# Designing a minibinder against a Pseudomonas phage tail assembly chaperone

The target was a tail assembly chaperone from a Pseudomonas phage, possibly a single domain of the full protein. Its binding site comprised an exposed β-strand, an aromatic patch beside it, and arginine-rich helices with adjoining loops.

Target sequence: MKYLSILEGEVVSVFACPQSPEFWPGIVEVEDNDPRYLAFLNRRLPAGQNDDRVWRDAKLAEMAWLRDRHRDQVEMGIDTTLDAQQYSALMVYIQALRDWPQASEFPQIEHRPAAPEFLVQPGRSA

Starting binder, 91 residues: QIEKKLQEYFRELKKNPPEKYSEEDYFDVFFYDKNDELLAELGAKEVTLENAKKIAEAQGVDIKKGEKSLVLTLDDNGEIISAEAYPAKSR

A model of the two together, with the target as the first chain:
């Protein structure tokens, strides 16, 4: 879960932990893949170390949501959206994203961790 | 513990907000844990350069003219273990 502070209809701050609504007006709890949360993370195009850390943060949030969905589906005993190979590739990519700010190539866009093939194509091949 | 320290930093960053924010007043502050996971990002409408400078100065960081963001890394106790300032993305 993520927490958004909303002022006059715009997200102005985001948090990983609960916040007091008395201190942060318009605080709302959302899922990690909430469109407003992701849009806030992406509101500045990455071009340097800080911008590429923000890119990584947005990607990590999207990937963590997919991991959490898979875990929930397994726990519920229903068919998973990702198969075992896809889930394994997702976990490898998540770790690469976590490590990206420490990589020697950071923040060069051309050396960003590559997403698994199924995440970069519409229609998601199985 | 880390959450209590975060609230202290947030209060300092929100002190004495200006009546109007201009793009020149805007400053973003990022908080990460020691594993590089985002704890909070306070956007430009929540903080000012003046408030960010106070936190940075306490960490021995002098925010230079043209820098628009401060990245803070916290340990498990909420103490700042890294502070870096960065320019805004060029237009």
């Amino acid at each position: 879960m993520k927490y958004l502070s909303i002022l006059e209809g715009e997200v102005v701050s985001v948090f990983a932990c609960p916040q007091s609504p008395e201190f942060w007006p318009g605080i709302v709890e959302v899922e990690d893949n909430d469109p407003r949360y992701l849009a806030f993370l992406n509101r500045r195009l990455p071009a340097g170390q800080n911008d590429d850390r923000v890119w990584r943060d947005a990607k990590l949030a999207e990937m963590a949501w997919l991991r959490d969905r898979h875990r929930d589906q397994v726990e519920m005993g229903i068919d998973t959206t990702l198969d075992a190979q896809q889930y394994s590739a997702l976990m490898v990519y998540i770790q690469a994203l976590r490590d990206w700010p420490q990589a020697s190539e950071f923040p060069q866009i051309e050396h960003r961790p590559a997403a698994p093939e199924f995440l970069v194509q519409p229609g998601r091949s199985a | 513990q880390i959450e209590k320290k975060l609230q202290e930093y947030f209060r300092e960053l929100k002190k004495n907000p200006p009546e109007k924010y201009s793009e020149e007043d805007y400053f973003d502050v990022f908080f990460y844990d020691k594993n590089d996971e985002l704890l909070a990002e306070l956007g430009a409408k929540e903080v000012t350069l003046e408030n960010a400078k106070k936190i940075a100065e306490a960490q021995g960081v002098d925010i230079k003219k043209g820098e628009k963001s401060l990245v803070l890394t916290l340990d498990d106790n909420g103490e700042i273990i890294s502070a870096e300032a960065y320019p805004a993305k060029s237009r």

All structures and binding effects described here came from computation rather than measurement.

Initially, the binder's second strand and following loop paired with the target's strand, through backbone hydrogen bonds from binder L39, E41 and G43 to target A16, V14 and V12. Binder F10 and L42 covered target F15 and W24, while binder D28, D36 and E41 formed salt bridges with target arginines. Each step mutated the best binder so far, called the baseline.

## Step 1

The prediction was that E84→Q left binding essentially unchanged. Neither side chain at this fourth-strand position held a steady contact with the target, so removing the charge had little to act on. The mutation was not kept.

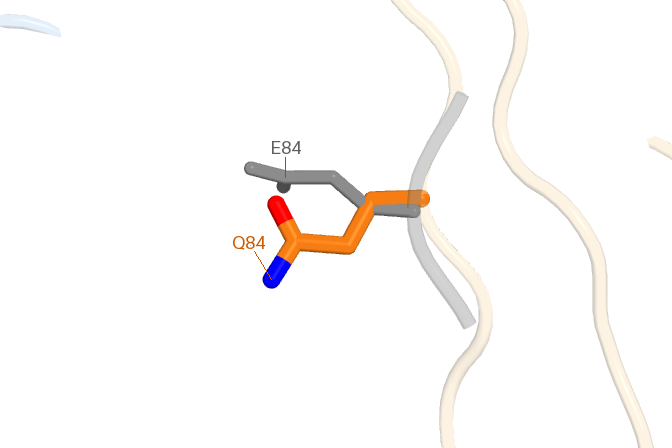
The E84→Q site, with no target residue near enough to draw; close-ups show old side chains in gray, new ones in orange and target residues in blue. Dashes in these pictures mark polar contacts in a single prediction; the discussion ignores those that don't recur across predictions.

## Step 2

Together, Y32→E, L38→E, V71→I and Y86→W appeared detrimental to predicted binding, and were rejected. The variant could not be placed reliably on the target. Binder Y32 had lain against target R53 and hydrogen-bonded to D57, which L38 also grazed, so the new glutamates may have been repelled by that aspartate. Binder Y86 had rested on target Q49 and N50, whereas V71 was marginal.

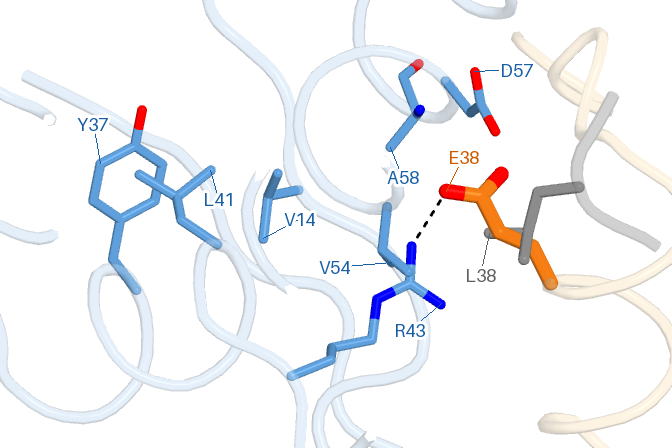
L38→E beside target V14, Y37, L41 and D57.

## Step 3

The F10→Y, R11→Q, D36→E and E46→F variant was modelled to bind about as tightly as the baseline, and was set aside. Binder Y10 still covered target F15 and W24. In the loops, the longer E36 added a salt bridge to target R56, and F46 extended its packing to target S13 and P25. Binder residues 11 and 14 loosened their hold on target F23, perhaps offsetting those gains.

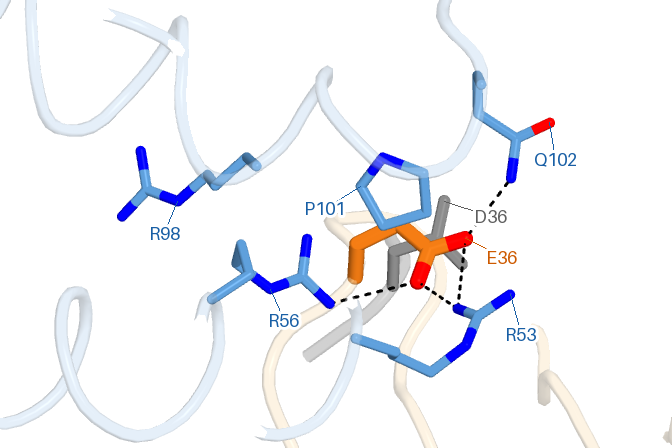
D36→E among target R53, R56, P101 and Q102.

## Step 4

Predicted affinity decreased after F10→Y, Y32→E, L42→R and G43→Y, and the baseline stood. No dependable pose emerged. Arginine put a charge where binder L42 had met target F15 and W24, and tyrosine added bulk where G43 had fitted against the target's strand. Either could have been disruptive, as could losing the Y32 ring.

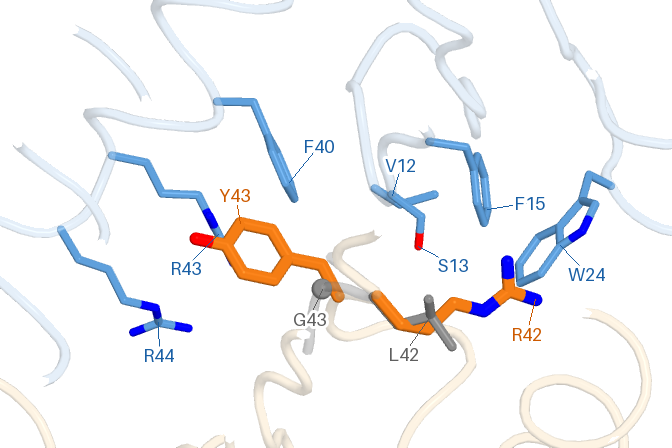
G43→Y and L42→R, laid onto the earlier pose, near target V12, F15, W24 and F40.

## Step 5

The calculation suggested that E3→R, L38→V and A40→E greatly weakened binding, so they were discarded. The variant's placement was uncertain. Binder E3 and L38 had only brushed the target, but A40, in the pairing strand, had sat on target F15. A larger, charged residue against that ring was a plausible cause, though it was not tested alone.

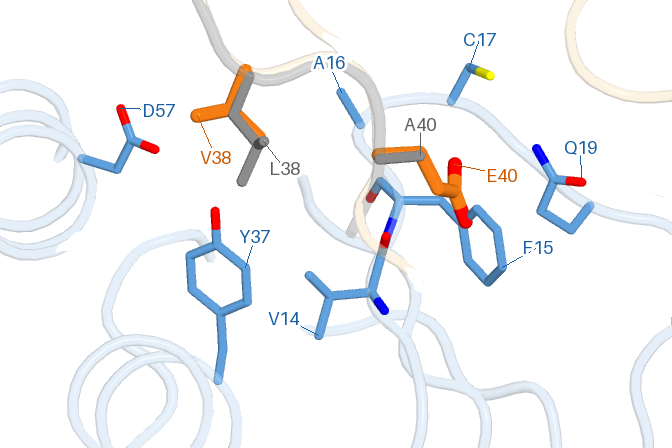
L38→V and A40→E, laid onto the earlier pose, near target V14, F15, A16 and Y37.

## Step 6

F10→V, R11→M, L38→Y and E41→D appeared inconsequential for predicted binding, and were not adopted. Binder V10 and M11 maintained packing on the aromatic patch, and D41 retained the salt bridge to target R43. Binder Y38 settled against target V14, Y37 and their neighbours, but L42 lost target W24 and G43 lost its hydrogen bond to target S13. Gains and losses may have balanced.

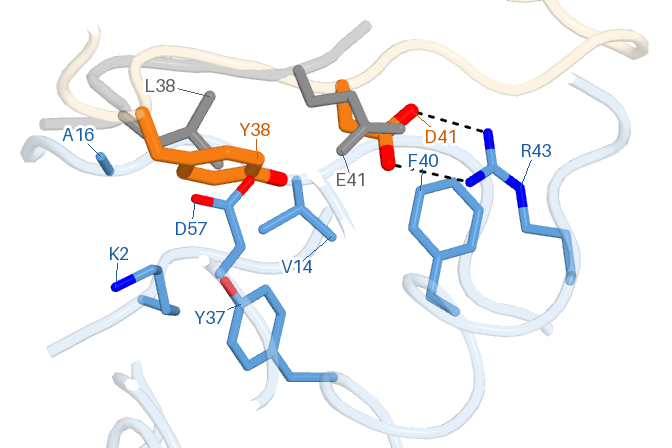
E41→D and L38→Y with target V14, Y37, F40 and R43.

## Step 7

The K89→V variant was predicted to bind about as well as the baseline, which was retained. Near the binder's C-terminus, lysine had leaned on target L45, while valine merely skimmed target Q49 and D51. The salt bridge from binder E41 to target R43 also disappeared, suggesting that neither contact was essential.

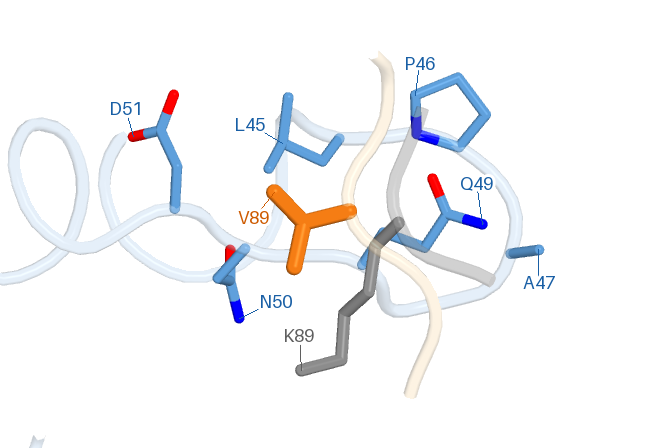
K89→V near target L45, Q49 and D51.

## Step 8

With K15→V, E46→Q and E84→Q, computed affinity increased, and this variant became the baseline. Binder Q46 lay on target V12 and W24 as glutamate had, while positions 15 and 84 made no steady contact before or after. The contacts therefore did not explain the gain. A neutral residue may have suited the nonpolar surface at position 46; E84→Q alone had made little difference in step 1.

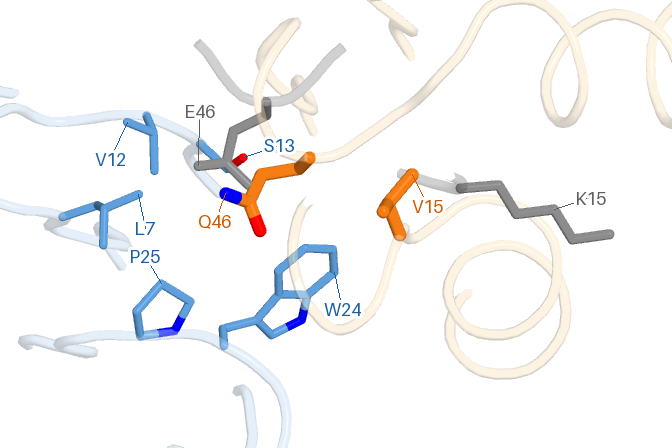
E46→Q and K15→V, with target V12, W24 and P25.

## Step 9

The expectation from modelling was that F30→W, Y32→V, E41→Q and R91→K weakened binding, and they were dropped. The pose shifted, and binder residue 30, in the first strand, traded target R44 for L41 and L45. Binder V32 and K91 lost their predecessors' contacts with target D57 and D51, respectively. Binder Q41 kept its backbone pairing but gave up salt bridges to target R43 and R44. No single loss could be assigned the blame.

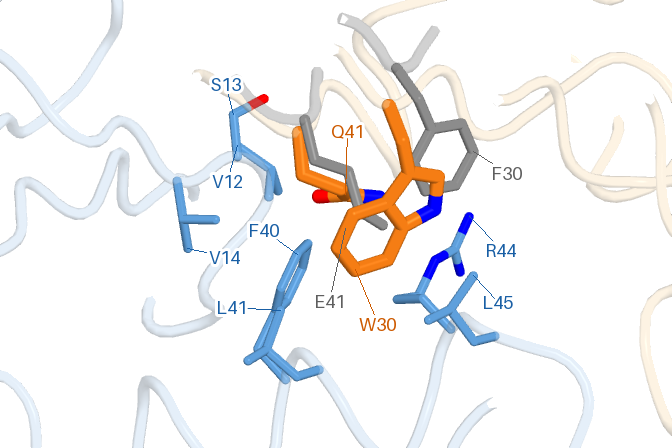
E41→Q and F30→W beside target F40, L41, R44 and L45.

## Step 10

N35→Y, E41→H and L42→W appeared strongly detrimental to predicted binding, and were rejected. The complex had no trustworthy arrangement. Binder N35 had only grazed target R98, but the other mutations put rings into the pairing strand. Tryptophan may have been too large for the space binder L42 filled against target F15 and W24.

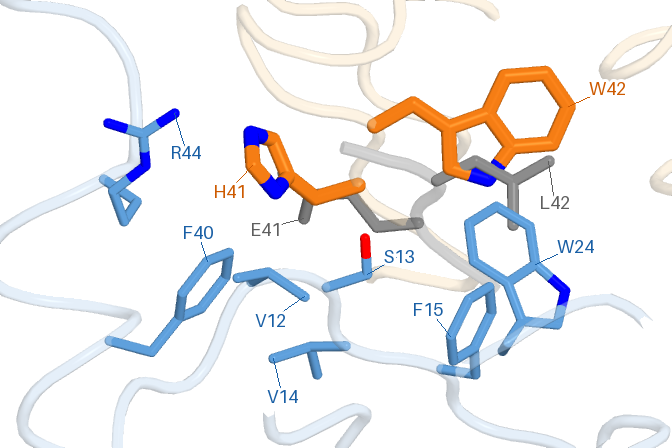
E41→H and L42→W near target F15, W24, F40 and R44.

## Step 11

The F10→E, R11→L and E41→Y variant was computed to bind less tightly than the baseline, and was not kept. Binder Y41 replaced salt bridges with broader packing and a hydrogen bond to target R44, and L11 stayed on target F23. However, E10 left F23 and placed a carboxylate on target F15 and W24, probably a poor match. As the pose shifted, binder Q7 and G43 lost hydrogen bonds to target Q19 and S13.

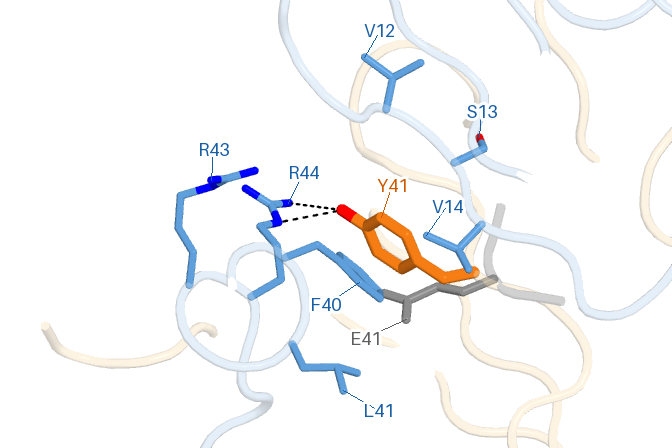
E41→Y against target S13, V14, F40 and R44.

## Step 12

Predicted affinity rose following E41→L, L49→K, D62→E and K68→R, giving a new baseline. Only position 41 steadily touched the target. Leucine preserved the backbone bond to target V14 and packed on F40 and R44, presumably using the arginine's hydrocarbon stem in place of a salt bridge. The pose shifted, bringing binder F30 onto target L45 and P46, although binder F10 left target F23. Leucine was the likeliest contributor, but the distant mutations could also have mattered.

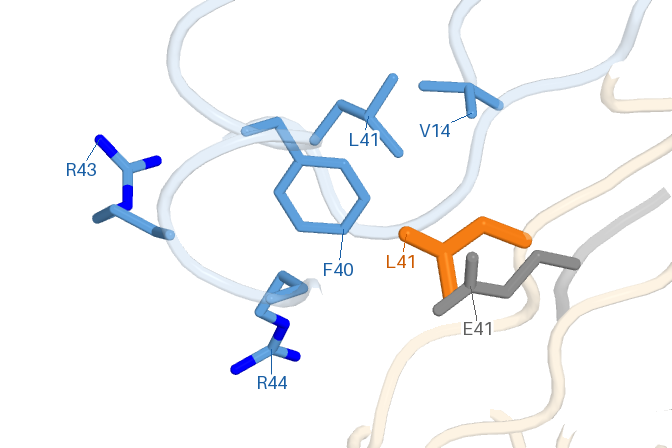
E41→L with target V14, F40, R43 and R44.

## Step 13

The prediction was that E37→D strengthened binding, and it was carried forward. This loop residue had no steady target contact in either the baseline or the variant. Elsewhere, binder A44 gained packing on target V12. The shorter side chain may have favored the turn preceding the pairing strand, but the contacts offered no direct explanation.

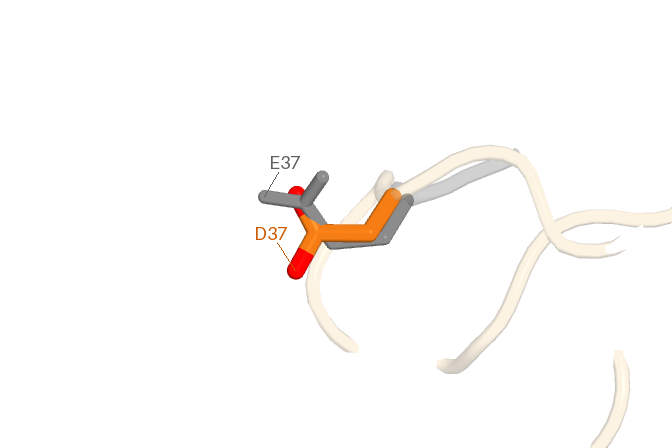
E37→D, with no target residue close enough to draw.

## Step 14

L39→Q appeared highly damaging to predicted binding, and was discarded. Its backbone hydrogen bond to target A16 survived, but binder A44, T73 and D36 lost packing on target V12, Q102 and P101, respectively. D36 also came close to the like-charged target D57. Such scattered effects suggested that leucine supported the binder's own shape, holding the interface in position.

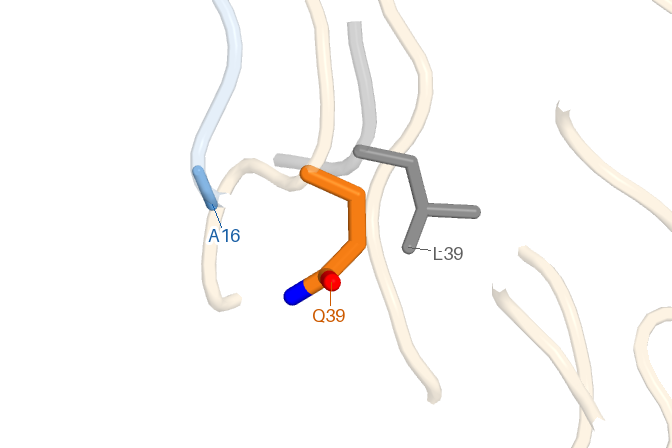
L39→Q opposite target A16.

## Step 15

The E3→D, G43→A, T73→V and Y86→D variant was modelled to bind far less tightly, leaving the baseline in place. Binder A43 kept its backbone bond to target V12 and touched F40 and R44, but lost the bond to S13; even a methyl group may have disturbed this close fit. Binder D86 lost the tyrosine's packing on target P46 and its hydrogen bond to the F106 backbone. Binder V73 released target Q102, and D3 only brushed target C17.

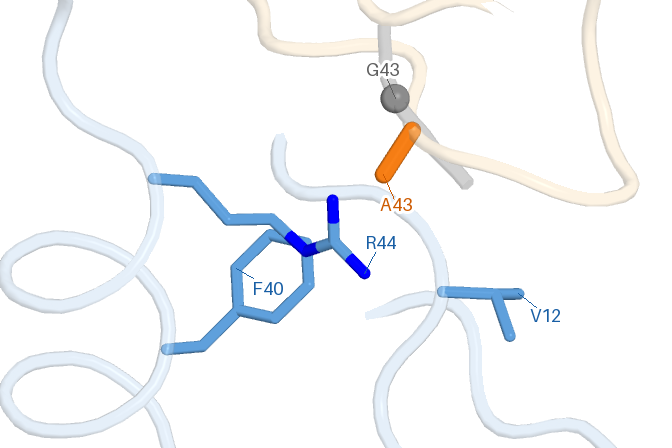
G43→A beside target V12, F40 and R44.

## Step 16

Computed affinity fell sharply after D28→K, A44→D, Q84→S and Y86→M, and they were rejected. Reversing the charge at binder position 28 removed its salt bridge to target R44, and D44 left target V12. Binder S84 and M86 lost hydrogen bonds to the backbones of target Q102 and F106, although methionine still packed on F106. The pose shifted, moving binder F30 from target R44, L45 and P46 to R53 and V54.

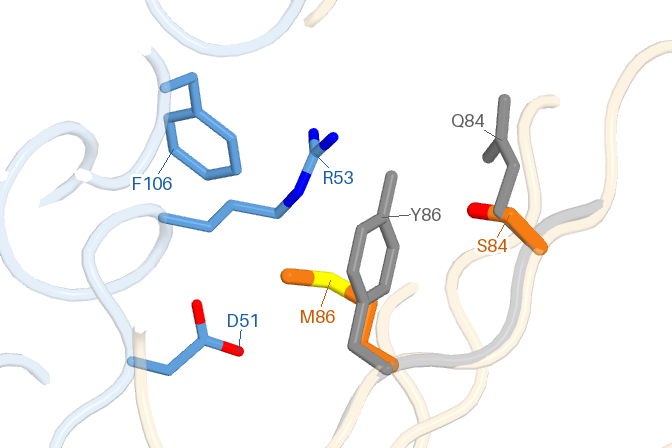
Y86→M and Q84→S near target D51, R53 and F106, with the old binder laid onto the new pose.

## The final design

The best design came from step 13 and carried K15→V, E37→D, E41→L, E46→Q, L49→K, D62→E, K68→R and E84→Q. It was predicted to bind far better than the starting binder, with a confidently modelled interface.

Final sequence: QIEKKLQEYFRELKVNPPEKYSEEDYFDVFFYDKNDDLLALLGAKQVTKENAKKIAEAQGVEIKKGERSLVLTLDDNGEIISAQAYPAKSR

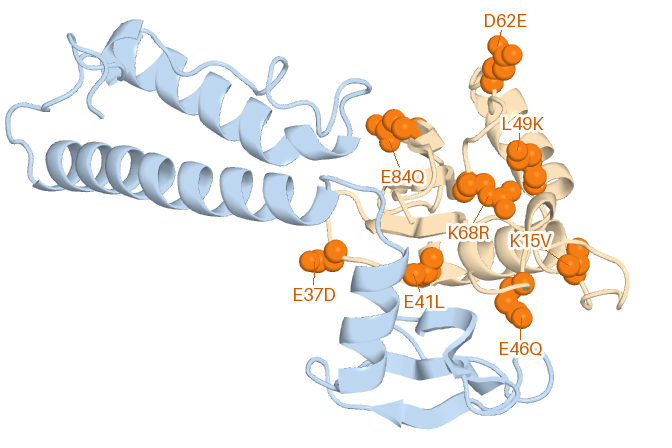
The final complex, with the target in pale blue, the binder in pale orange and side chains that differ from the start as orange spheres.

## What the target wanted

The predictions favored backbone pairing from binder positions 39, 41 and 43 to target A16, V14 and V12. Along this stretch they favored leucine at 39, alanine at 40, leucine at 41 and 42, and glycine at 43. Target F15 and W24 suited uncharged packing partners, with phenylalanine, tyrosine or valine tolerated at binder position 10. The best design also had aspartate at 37 and glutamine at 46, for less certain reasons.

Around this core, the predictions favored acidic binder residues at 28 and 36 facing target R44, R53 and R56. Binder F30 and Y32 supplied aromatic packing, while Q84 and Y86 hydrogen-bonded to the target backbone at Q102 and F106.

The clearest change to avoid was the polar glutamine at binder position 39. Charge against the aromatic patch, added bulk at 42 or 43, and replacement of Y32 or Y86 also accompanied weaker predicted binding, although only in combination with other mutations.